The target is the bacterial glycine cleavage system protein H.

Target sequence: MTIYYGCDIPEDLYYHPDYDSWVRFEDDDCATLGMTDVAQTSAGKLLQIRFKRPGGKLKAGRSAATIESAKWVGPFRLPFDAELLAINETAFRQDVLIANREPYGAGWLIRVRVLDPEAARASLITGETAVFHFRQKIEANEIRCYRCYDEPVPMSD

Starting binder sequence: SIANYLKLLNKAKDKEEVRAIIEEMFAEHNDLKQELRALARRPGGLTLEEHVAVVKKHMPKEDLTKDVLDDIEDMFMIFAWYFKNE

The predicted pose of the binder on its target:
């Protein structure tokens, strides 16, 4: 685990360098995805997230969720072709700040089946390359990550 | 065109840019704005199905490619946000 200006950068995850999302590859060609610590910090406090329903195949670039934060409103994009298996909607409904508290743990957004695992890995960065990418982004944008220790904030409808 | 504005929304970087793009689109397509706003001001607010149906109605059929239909759906929450904050 690399920590840089308060931002956590796990070295064993994969990342999409343009979407600033993280990917944990798991058994059976499954993967878990979420917002990086840098991405969720840069967006500002999350206010709302609306997920697509599971069970469908999505092509790379499509929105799997729409996120509203203090500064931004926009899509959480799929980094590669995948089938959407699960969404973390219940956790976000109970505490919309969960992606800040545990960006790489309980704050995950979606779980997918990767349709082409070799192509998916080829589109991503990891290890020292990923750490360097995020350190450069943190410096260029003067990002300072933090953890919210307040009580859970239920997502309003 | 509405299709071109949806592509611009895909690339918007903050709420100020999103608002500016939507306002320009609605200036050119005032009928679209009025129909969506009427639905958004009801007690349940604008639904995804209503948003998709209304936006499609205001577009030429040749513009309704698979990618554009996906953009319409993907931008729903942004339009819902816009009317809630106008």
């Amino acid at each position: 685990m690399t920590i840089y200006y308060g931002c956590d950068i796990p070295e064993d995850l994969y990342y999409h360098p343009d979407y600033d999302s993280w990917v944990r590859f798991e058994d059976d060609d499954c993967a878990t995805l979420g917002m990086t610590d840098v991405a969720q910090t840069s967006a500002g406090k999350l206010l709302q997230i609306r997920f697509k329903r599971p069970g469908g195949k999505l092509k790379a670039g499509r929105s799997a969720a729409t996120i509203e934060s203090a500064k931004w409103v926009g899509p959480f994009r799929l980094p590669f072709d995948a089938e959407l298996l699960a969404i973390n909607e219940t956790a976000f409904r109970q505490d919309v700040l969960i992606a800040n508290r545990e960006p790489y743990g309980a704050g995950w957004l979606i779980r997918v089946r990767v349709l082409d695992p070799e192509a998916a890995r080829a589109s991503l960065i990891t290890g020292e390359t990923a750490v360097f990418h995020f350190r450069q982004k943190i410096e260029a944008n003067e990002i300072r990550c933090y953890r919210c220790y307040d009580e859970p904030v239920p997502m309003s409808d | 065109s509405i299709a071109n504005y949806l592509k611009l929304l895909n690339k918007a970087k903050d709420k100020e840019e999103v608002r500016a793009i939507i306002e320009e689109m609605f200036a050119e397509h005032n009928d679209l704005k009025q129909e969506l706003r009427a639905l958004a001001r009801r007690p349940g607010g604008l639904t995804l199905e209503e948003h998709v149906a209304v936006v499609k109605k205001h577009m030429p059929k040749e513009d309704l490619t698979k990618d554009v239909l996906d953009d319409i759906e993907d931008m729903f929450m942004i339009f819902a946000w816009y009317f809630k904050n106008e």

All structures and outcomes described here are predicted computationally rather than measured by experiment.

## Variant 1: Asp74Pro

Asp74Pro, in binder helix 5, scores below the starting design, which remains the parent. The aspartate forms salt bridges with target Lys52 and Arg62 and a hydrogen bond to the Ser63 backbone. Proline still rests against target Ser63 but loses these polar interactions. New backbone hydrogen bonds, from Pro74 to target Thr66 and from binder Ala12 to target Trp72, do not compensate. Both the lost charge and proline's poor fit in helices may contribute.

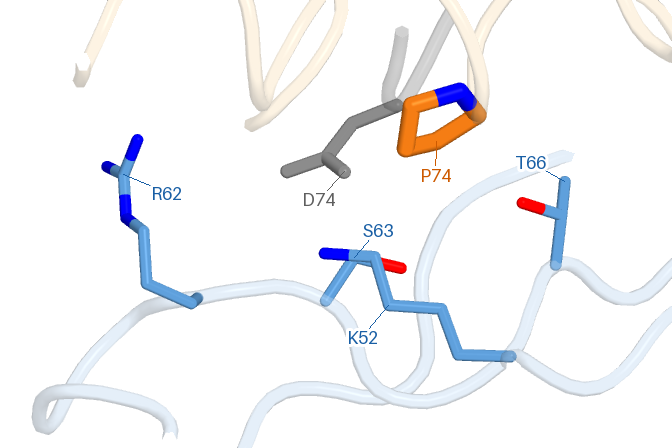
Asp74Pro is shown with the old side chain in gray, the new one in orange, and target Lys52, Arg62, Ser63 and Thr66 in blue. Each close-up shows one of several predicted models, with close polar atoms joined by dashes; some don't hold up in repeat predictions, and the text doesn't count them.

## Variant 2: Lys15Arg and Asp70Thr

Combining Lys15Arg in helix 2 with Asp70Thr in helix 5 reduces predicted binding. Arginine preserves the lysine's hydrogen bonds to the backbone of target Ser69, Ala70 and Lys71, but loses the packing and salt bridge with Glu68. Threonine stays against target Arg62 but cannot pair with its charge as aspartate does. Either lost salt bridge could account for the decline, and neither substitution is kept.

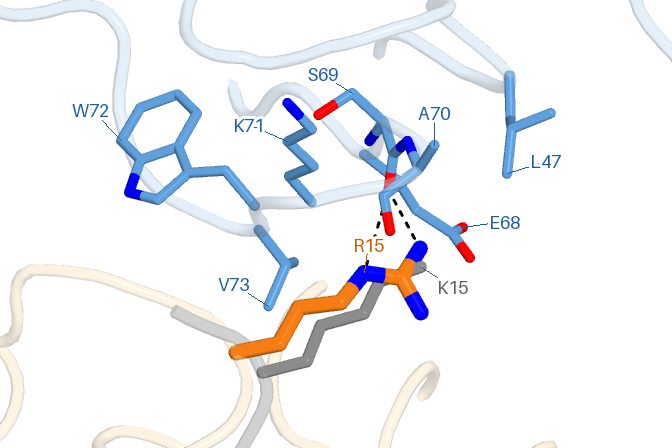
Lys15Arg is shown with target Leu47 and the segment from Glu68 to Val73.

## Variant 3: Asp14Gly

The loop substitution Asp14Gly is predicted to be neutral and is not retained. Aspartate and glycine both only graze target Lys71 and Trp72, suggesting that this side chain adds little to the interface.

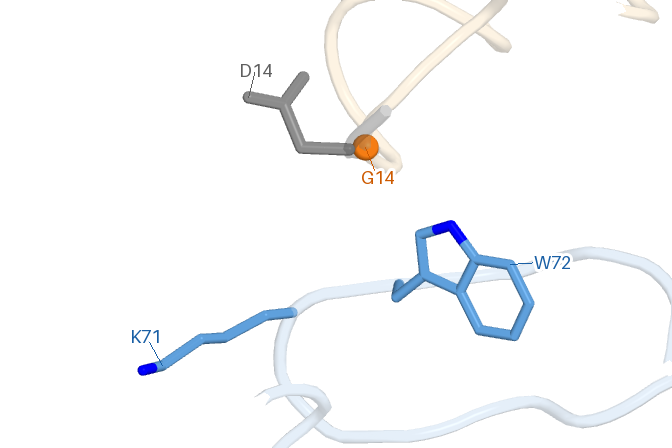
Asp14Gly appears beside target Lys71 and Trp72.

## Variant 4: Trp81Leu

Trp81Leu, in helix 5, is disfavored by the calculation, so the tryptophan stays. Its indole lies against target Glu68 and Val73, and it hydrogen-bonds to Glu68. The smaller leucine makes only marginal contact with these residues and target Arg50. Although binder Lys13 gains a backbone hydrogen bond to target Trp72, leucine probably lacks the reach to cover this strand surface.

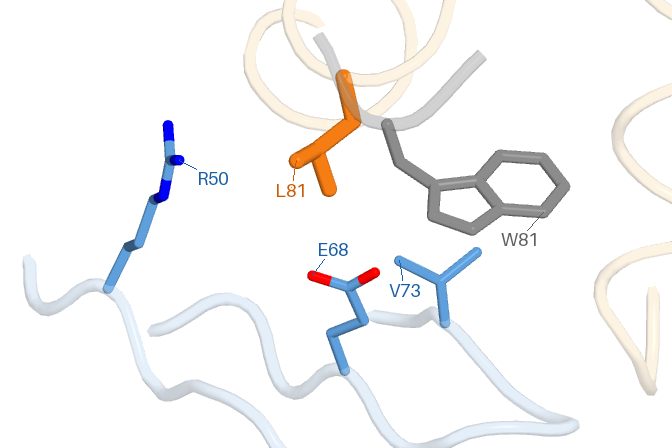
Trp81Leu is drawn with target Arg50, Glu68 and Val73.

## Variant 5: Ala53Lys

Predicted binding is unchanged by Ala53Lys in helix 4, and the parent stands. Neither residue makes a persistent contact with the target, which is consistent with tolerance of the added length and charge. Elsewhere, binder Asn10 gains packing against target Arg77 without evident benefit.

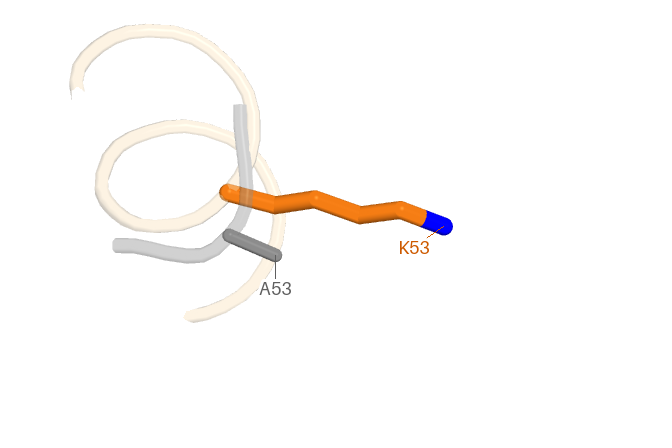
Ala53Lys is shown with no target residue near enough to be drawn.

## Variant 6: Lys13Ile and Glu73His

The variant carrying Lys13Ile in a loop and Glu73His in helix 5 is inferior by the score and is set aside. Binder position 13 exchanges a glancing contact with target Trp72 for a main-chain hydrogen bond with target Val73. Binder position 73 remains peripheral, brushing target Lys52 instead of Arg62, while binder Asp70 gains a backbone hydrogen bond to that arginine. These contacts do not explain the decline, though removing an acid near basic target residues may play a part.

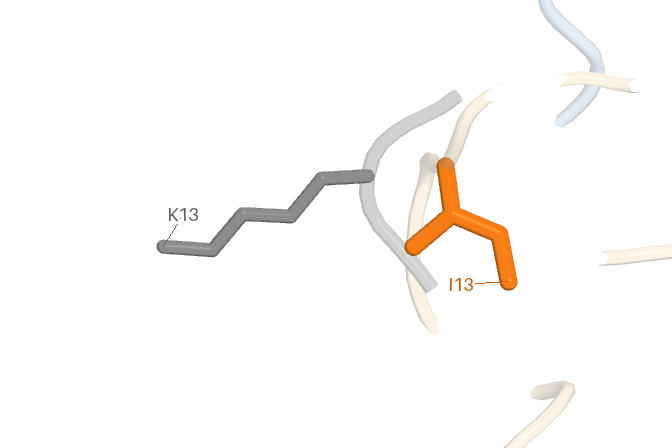
Lys13Ile appears with no target residue within drawing distance.

## Variant 7: Asn10Leu

Asn10Leu, in helix 1, improves predicted binding and gives the new parent. Asparagine hydrogen-bonds to target Arg77 through both its side chain and its backbone. Leucine keeps the backbone bond and adds packing against target Pro75. Nonpolar contact with the proline ring is plausibly worth more here than a side-chain hydrogen bond that must compete with water.

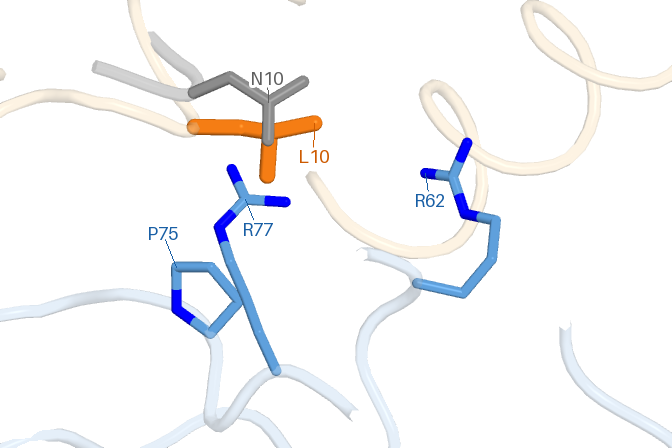
Asn10Leu is shown with target Arg62, Pro75 and Arg77.

## Variant 8: Lys11Asp

Lys11Asp, also in helix 1, scores above the Leu10 parent and is carried forward. Lysine scarcely contacts target Arg77, whereas aspartate forms a salt bridge with it. Replacing a like charge with a complementary one is the likely source of the gain. Binder Asp70 also acquires a backbone hydrogen bond to target Arg62, and binder Met77 now meets target Ile67.

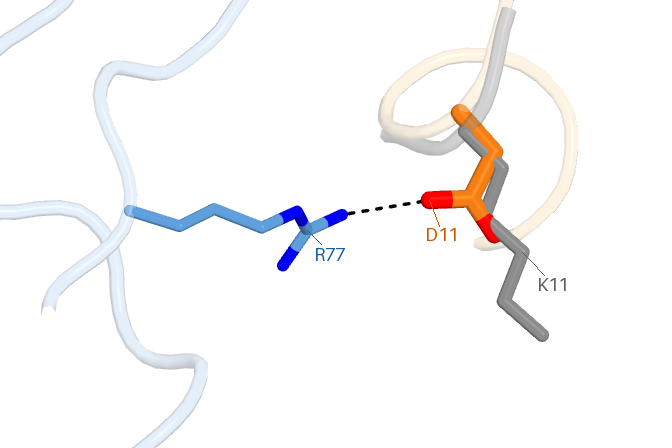
Lys11Asp appears next to target Arg77.

## Variant 9: Asp74Leu

Asp74Leu is predicted to be strongly deleterious and is not kept. Leucine lies against target Lys52 and Ser63 and makes a backbone hydrogen bond to Thr66, but the aspartate's salt bridges to Lys52 and Arg62 disappear. Nearby in helix 5, binder Asp70 pairs with target Lys52, and binder Asp67 takes over its backbone bond to target Arg62, without making up the loss. Because leucine suits helices, this result and that of Asp74Pro together point to a need for the carboxylate.

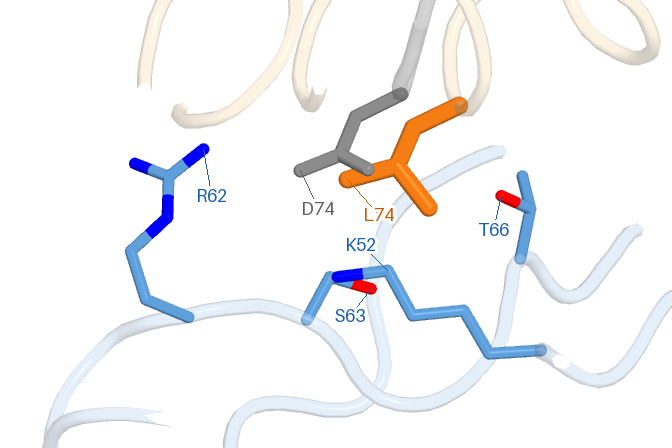
Asp74Leu is drawn with target Lys52, Arg62, Ser63 and Thr66.

## Variant 10: Lys84Ser

Lys84Ser, near the end of helix 5, scores below the parent and is dropped. Neither lysine nor serine contacts the target consistently. Binder Met77 loses its packing against target Ile67, but the contacts offer no direct explanation for the result.

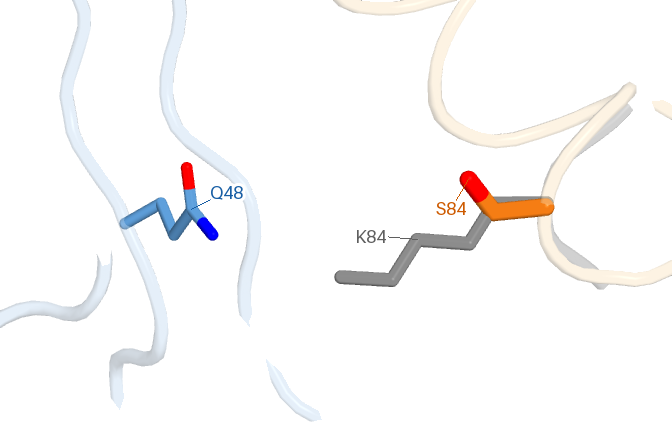
Lys84Ser is shown with target Gln48.

## Variant 11: Leu10Trp and Asp14Glu

Together, Leu10Trp in helix 1 and Asp14Glu in the following loop leave predicted binding unchanged, and neither is adopted. Tryptophan extends the leucine's packing on target Pro75 to Arg62, Ser63 and Arg77. However, target Arg77 loses both its hydrogen bond to the position 10 backbone and its salt bridge with binder Asp11. Glu14, like the aspartate, only skims target Lys71 and Trp72. Alongside smaller shifts elsewhere, the broader packing and the lost polar contacts may cancel.

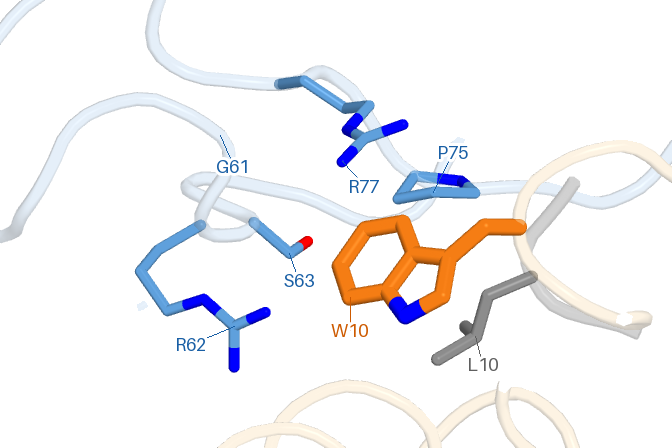
Leu10Trp appears with target Gly61, Arg62, Ser63, Pro75 and Arg77.

## Variant 12: Val18Thr and Phe76Tyr

The combination of Val18Thr in helix 2 and Phe76Tyr in helix 5 is superior by the score and becomes the parent. Threonine has less contact with target Val73 than valine does, while tyrosine lies against target Arg50 as phenylalanine does. Each substitution introduces a hydroxyl that could suit a partly exposed site. The contacts do not account for the gain, however, and it cannot be assigned to either substitution alone.

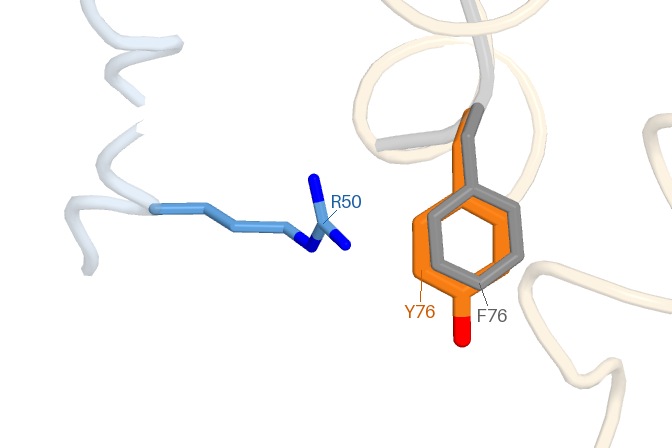
Phe76Tyr is shown beside target Arg50.

## Variant 13: Asp67Phe and Asp70Trp

Asp67Phe with Asp70Trp, both in helix 5, greatly reduces predicted binding, and the parent is retained. Both aspartates form salt bridges with target Arg62. Phe67 finds no lasting contact, and Trp70 rests on target Lys59 and Arg62 without complementing their charge. Binder Asp71 also loses its bridge to Arg62, although binder Glu73 gains one, and binder Leu10 gives up its packing on target Pro75 and its backbone bond to Arg77. Aromatic bulk appears to be a poor replacement for this acidic cluster.

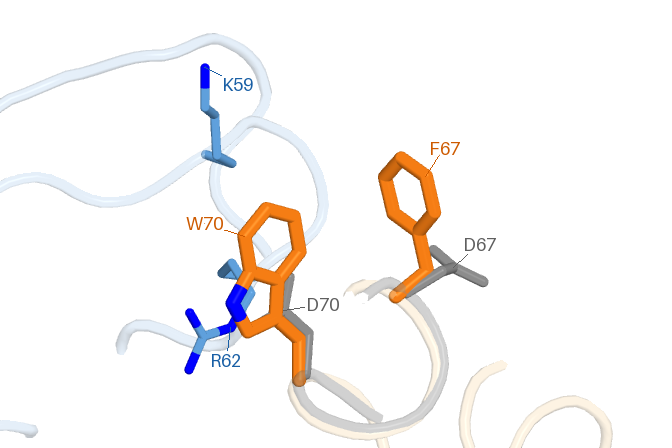
Asp70Trp and Asp67Phe are shown with target Lys59 and Arg62, with the old binder superimposed on the new pose.

## Variant 14: Asp14Asn

Asp14Asn scores level with the parent and is not carried forward. The amide, like the acid, stays at the fringe of target Lys71 and Trp72. As with glycine, the result suggests that this loop position does not require a charge.

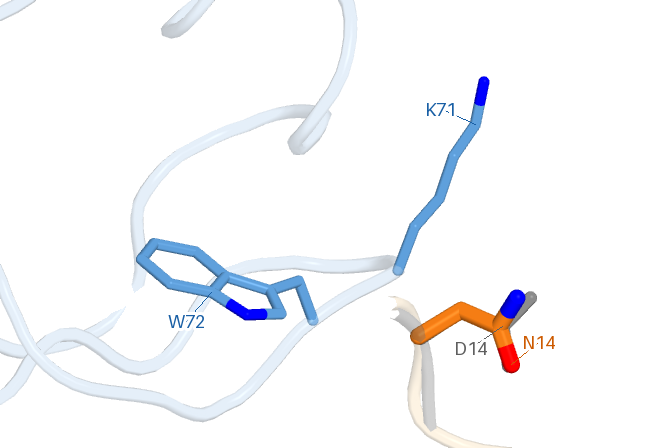
Asp14Asn is drawn with target Lys71 and Trp72.

## Variant 15: Lys15Gln

Lys15Gln, in helix 2, is strongly disfavored by the calculation, so lysine remains. Lysine forms a salt bridge with target Glu68 and hydrogen bonds to the backbone of Ser69, Ala70 and Lys71. The shorter, neutral glutamine retains only the Ala70 bond and packing against Lys71 and Trp72. Binder Lys84 pairs with target Glu68 instead, but binder Asp67 and Asp74 lose their bridges to target Arg62, and binder Tyr76 leaves target Arg50. Lys15 may therefore help to position the wider interface.

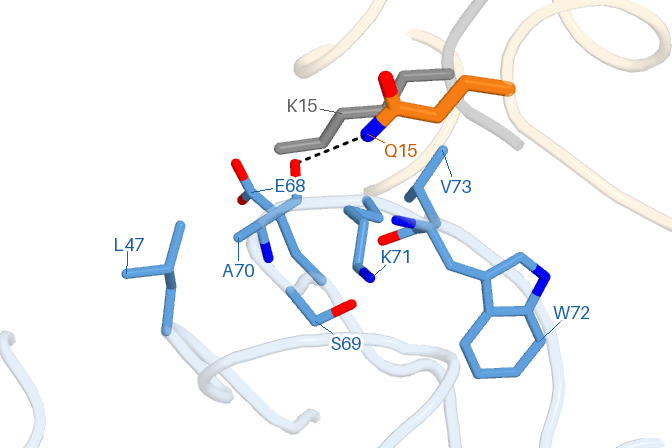
Lys15Gln appears with target Leu47 and residues Glu68 through Val73.

## Variant 16: Glu16Lys and Met77Phe

Glu16Lys in helix 2 and Met77Phe in helix 5 are jointly predicted to be neutral and are not adopted. Neither residue at binder position 16 steadily engages the target. Methionine spans target Gln48, Thr66, Ile67 and Glu68, whereas phenylalanine meets Arg50 and Thr66. Binder Thr18, Asp74 and Trp81 gain contacts while Leu10 and Tyr76 lose them, so the changes may offset one another.

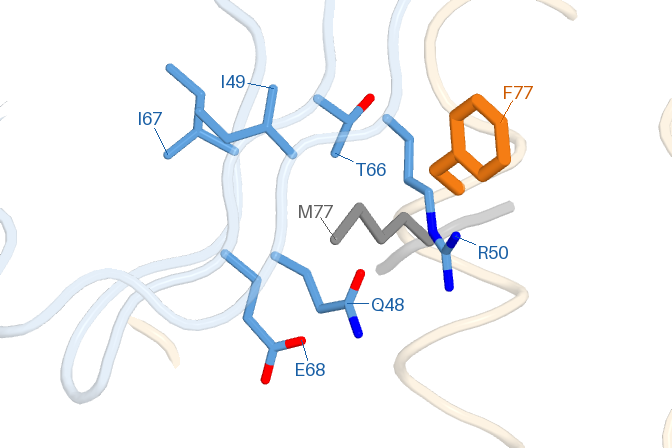
Met77Phe is shown with target Gln48, Ile49, Arg50, Thr66, Ile67 and Glu68.

## Final design and interface preferences

The best design is variant 12, which carries Asn10Leu, Lys11Asp, Val18Thr and Phe76Tyr. It scores far above the start, and its interface is predicted with confidence.

Final binder sequence: SIANYLKLLLDAKDKEETRAIIEEMFAEHNDLKQELRALARRPGGLTLEEHVAVVKKHMPKEDLTKDVLDDIEDMYMIFAWYFKNE

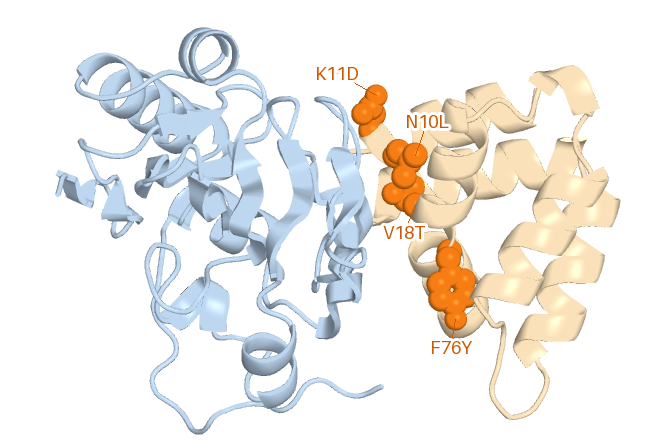
The final complex is shown with the target in pale blue, the binder in pale orange, and side chains that differ from the start as orange spheres.

The predictions favor acids facing the target's basic residues: binder Asp74 at Lys52 and Arg62, binder Asp67, Asp70 and Asp71 around Arg62, and binder Asp11 at Arg77. They also favor lysine at binder position 15, where it engages both target Glu68 and the adjoining loop backbone.

For packing, the calculation prefers a nonpolar residue such as leucine at binder position 10 against target Pro75, and a large aromatic at position 81 over target Glu68 and Val73. Binder Met77 and Ile78 add hydrophobic contact with the target's strands. Binder Tyr76, against target Arg50, is favored together with Thr18, while binder positions 14 and 53 tolerate the substitutions tried.

The predictions argue against replacing the helix 5 acids with proline or hydrophobic residues, exchanging Lys15 for glutamine, or shortening Trp81 to leucine or Lys84 to serine. Arginine at position 15 is also doubtful, though it is tested only alongside another substitution.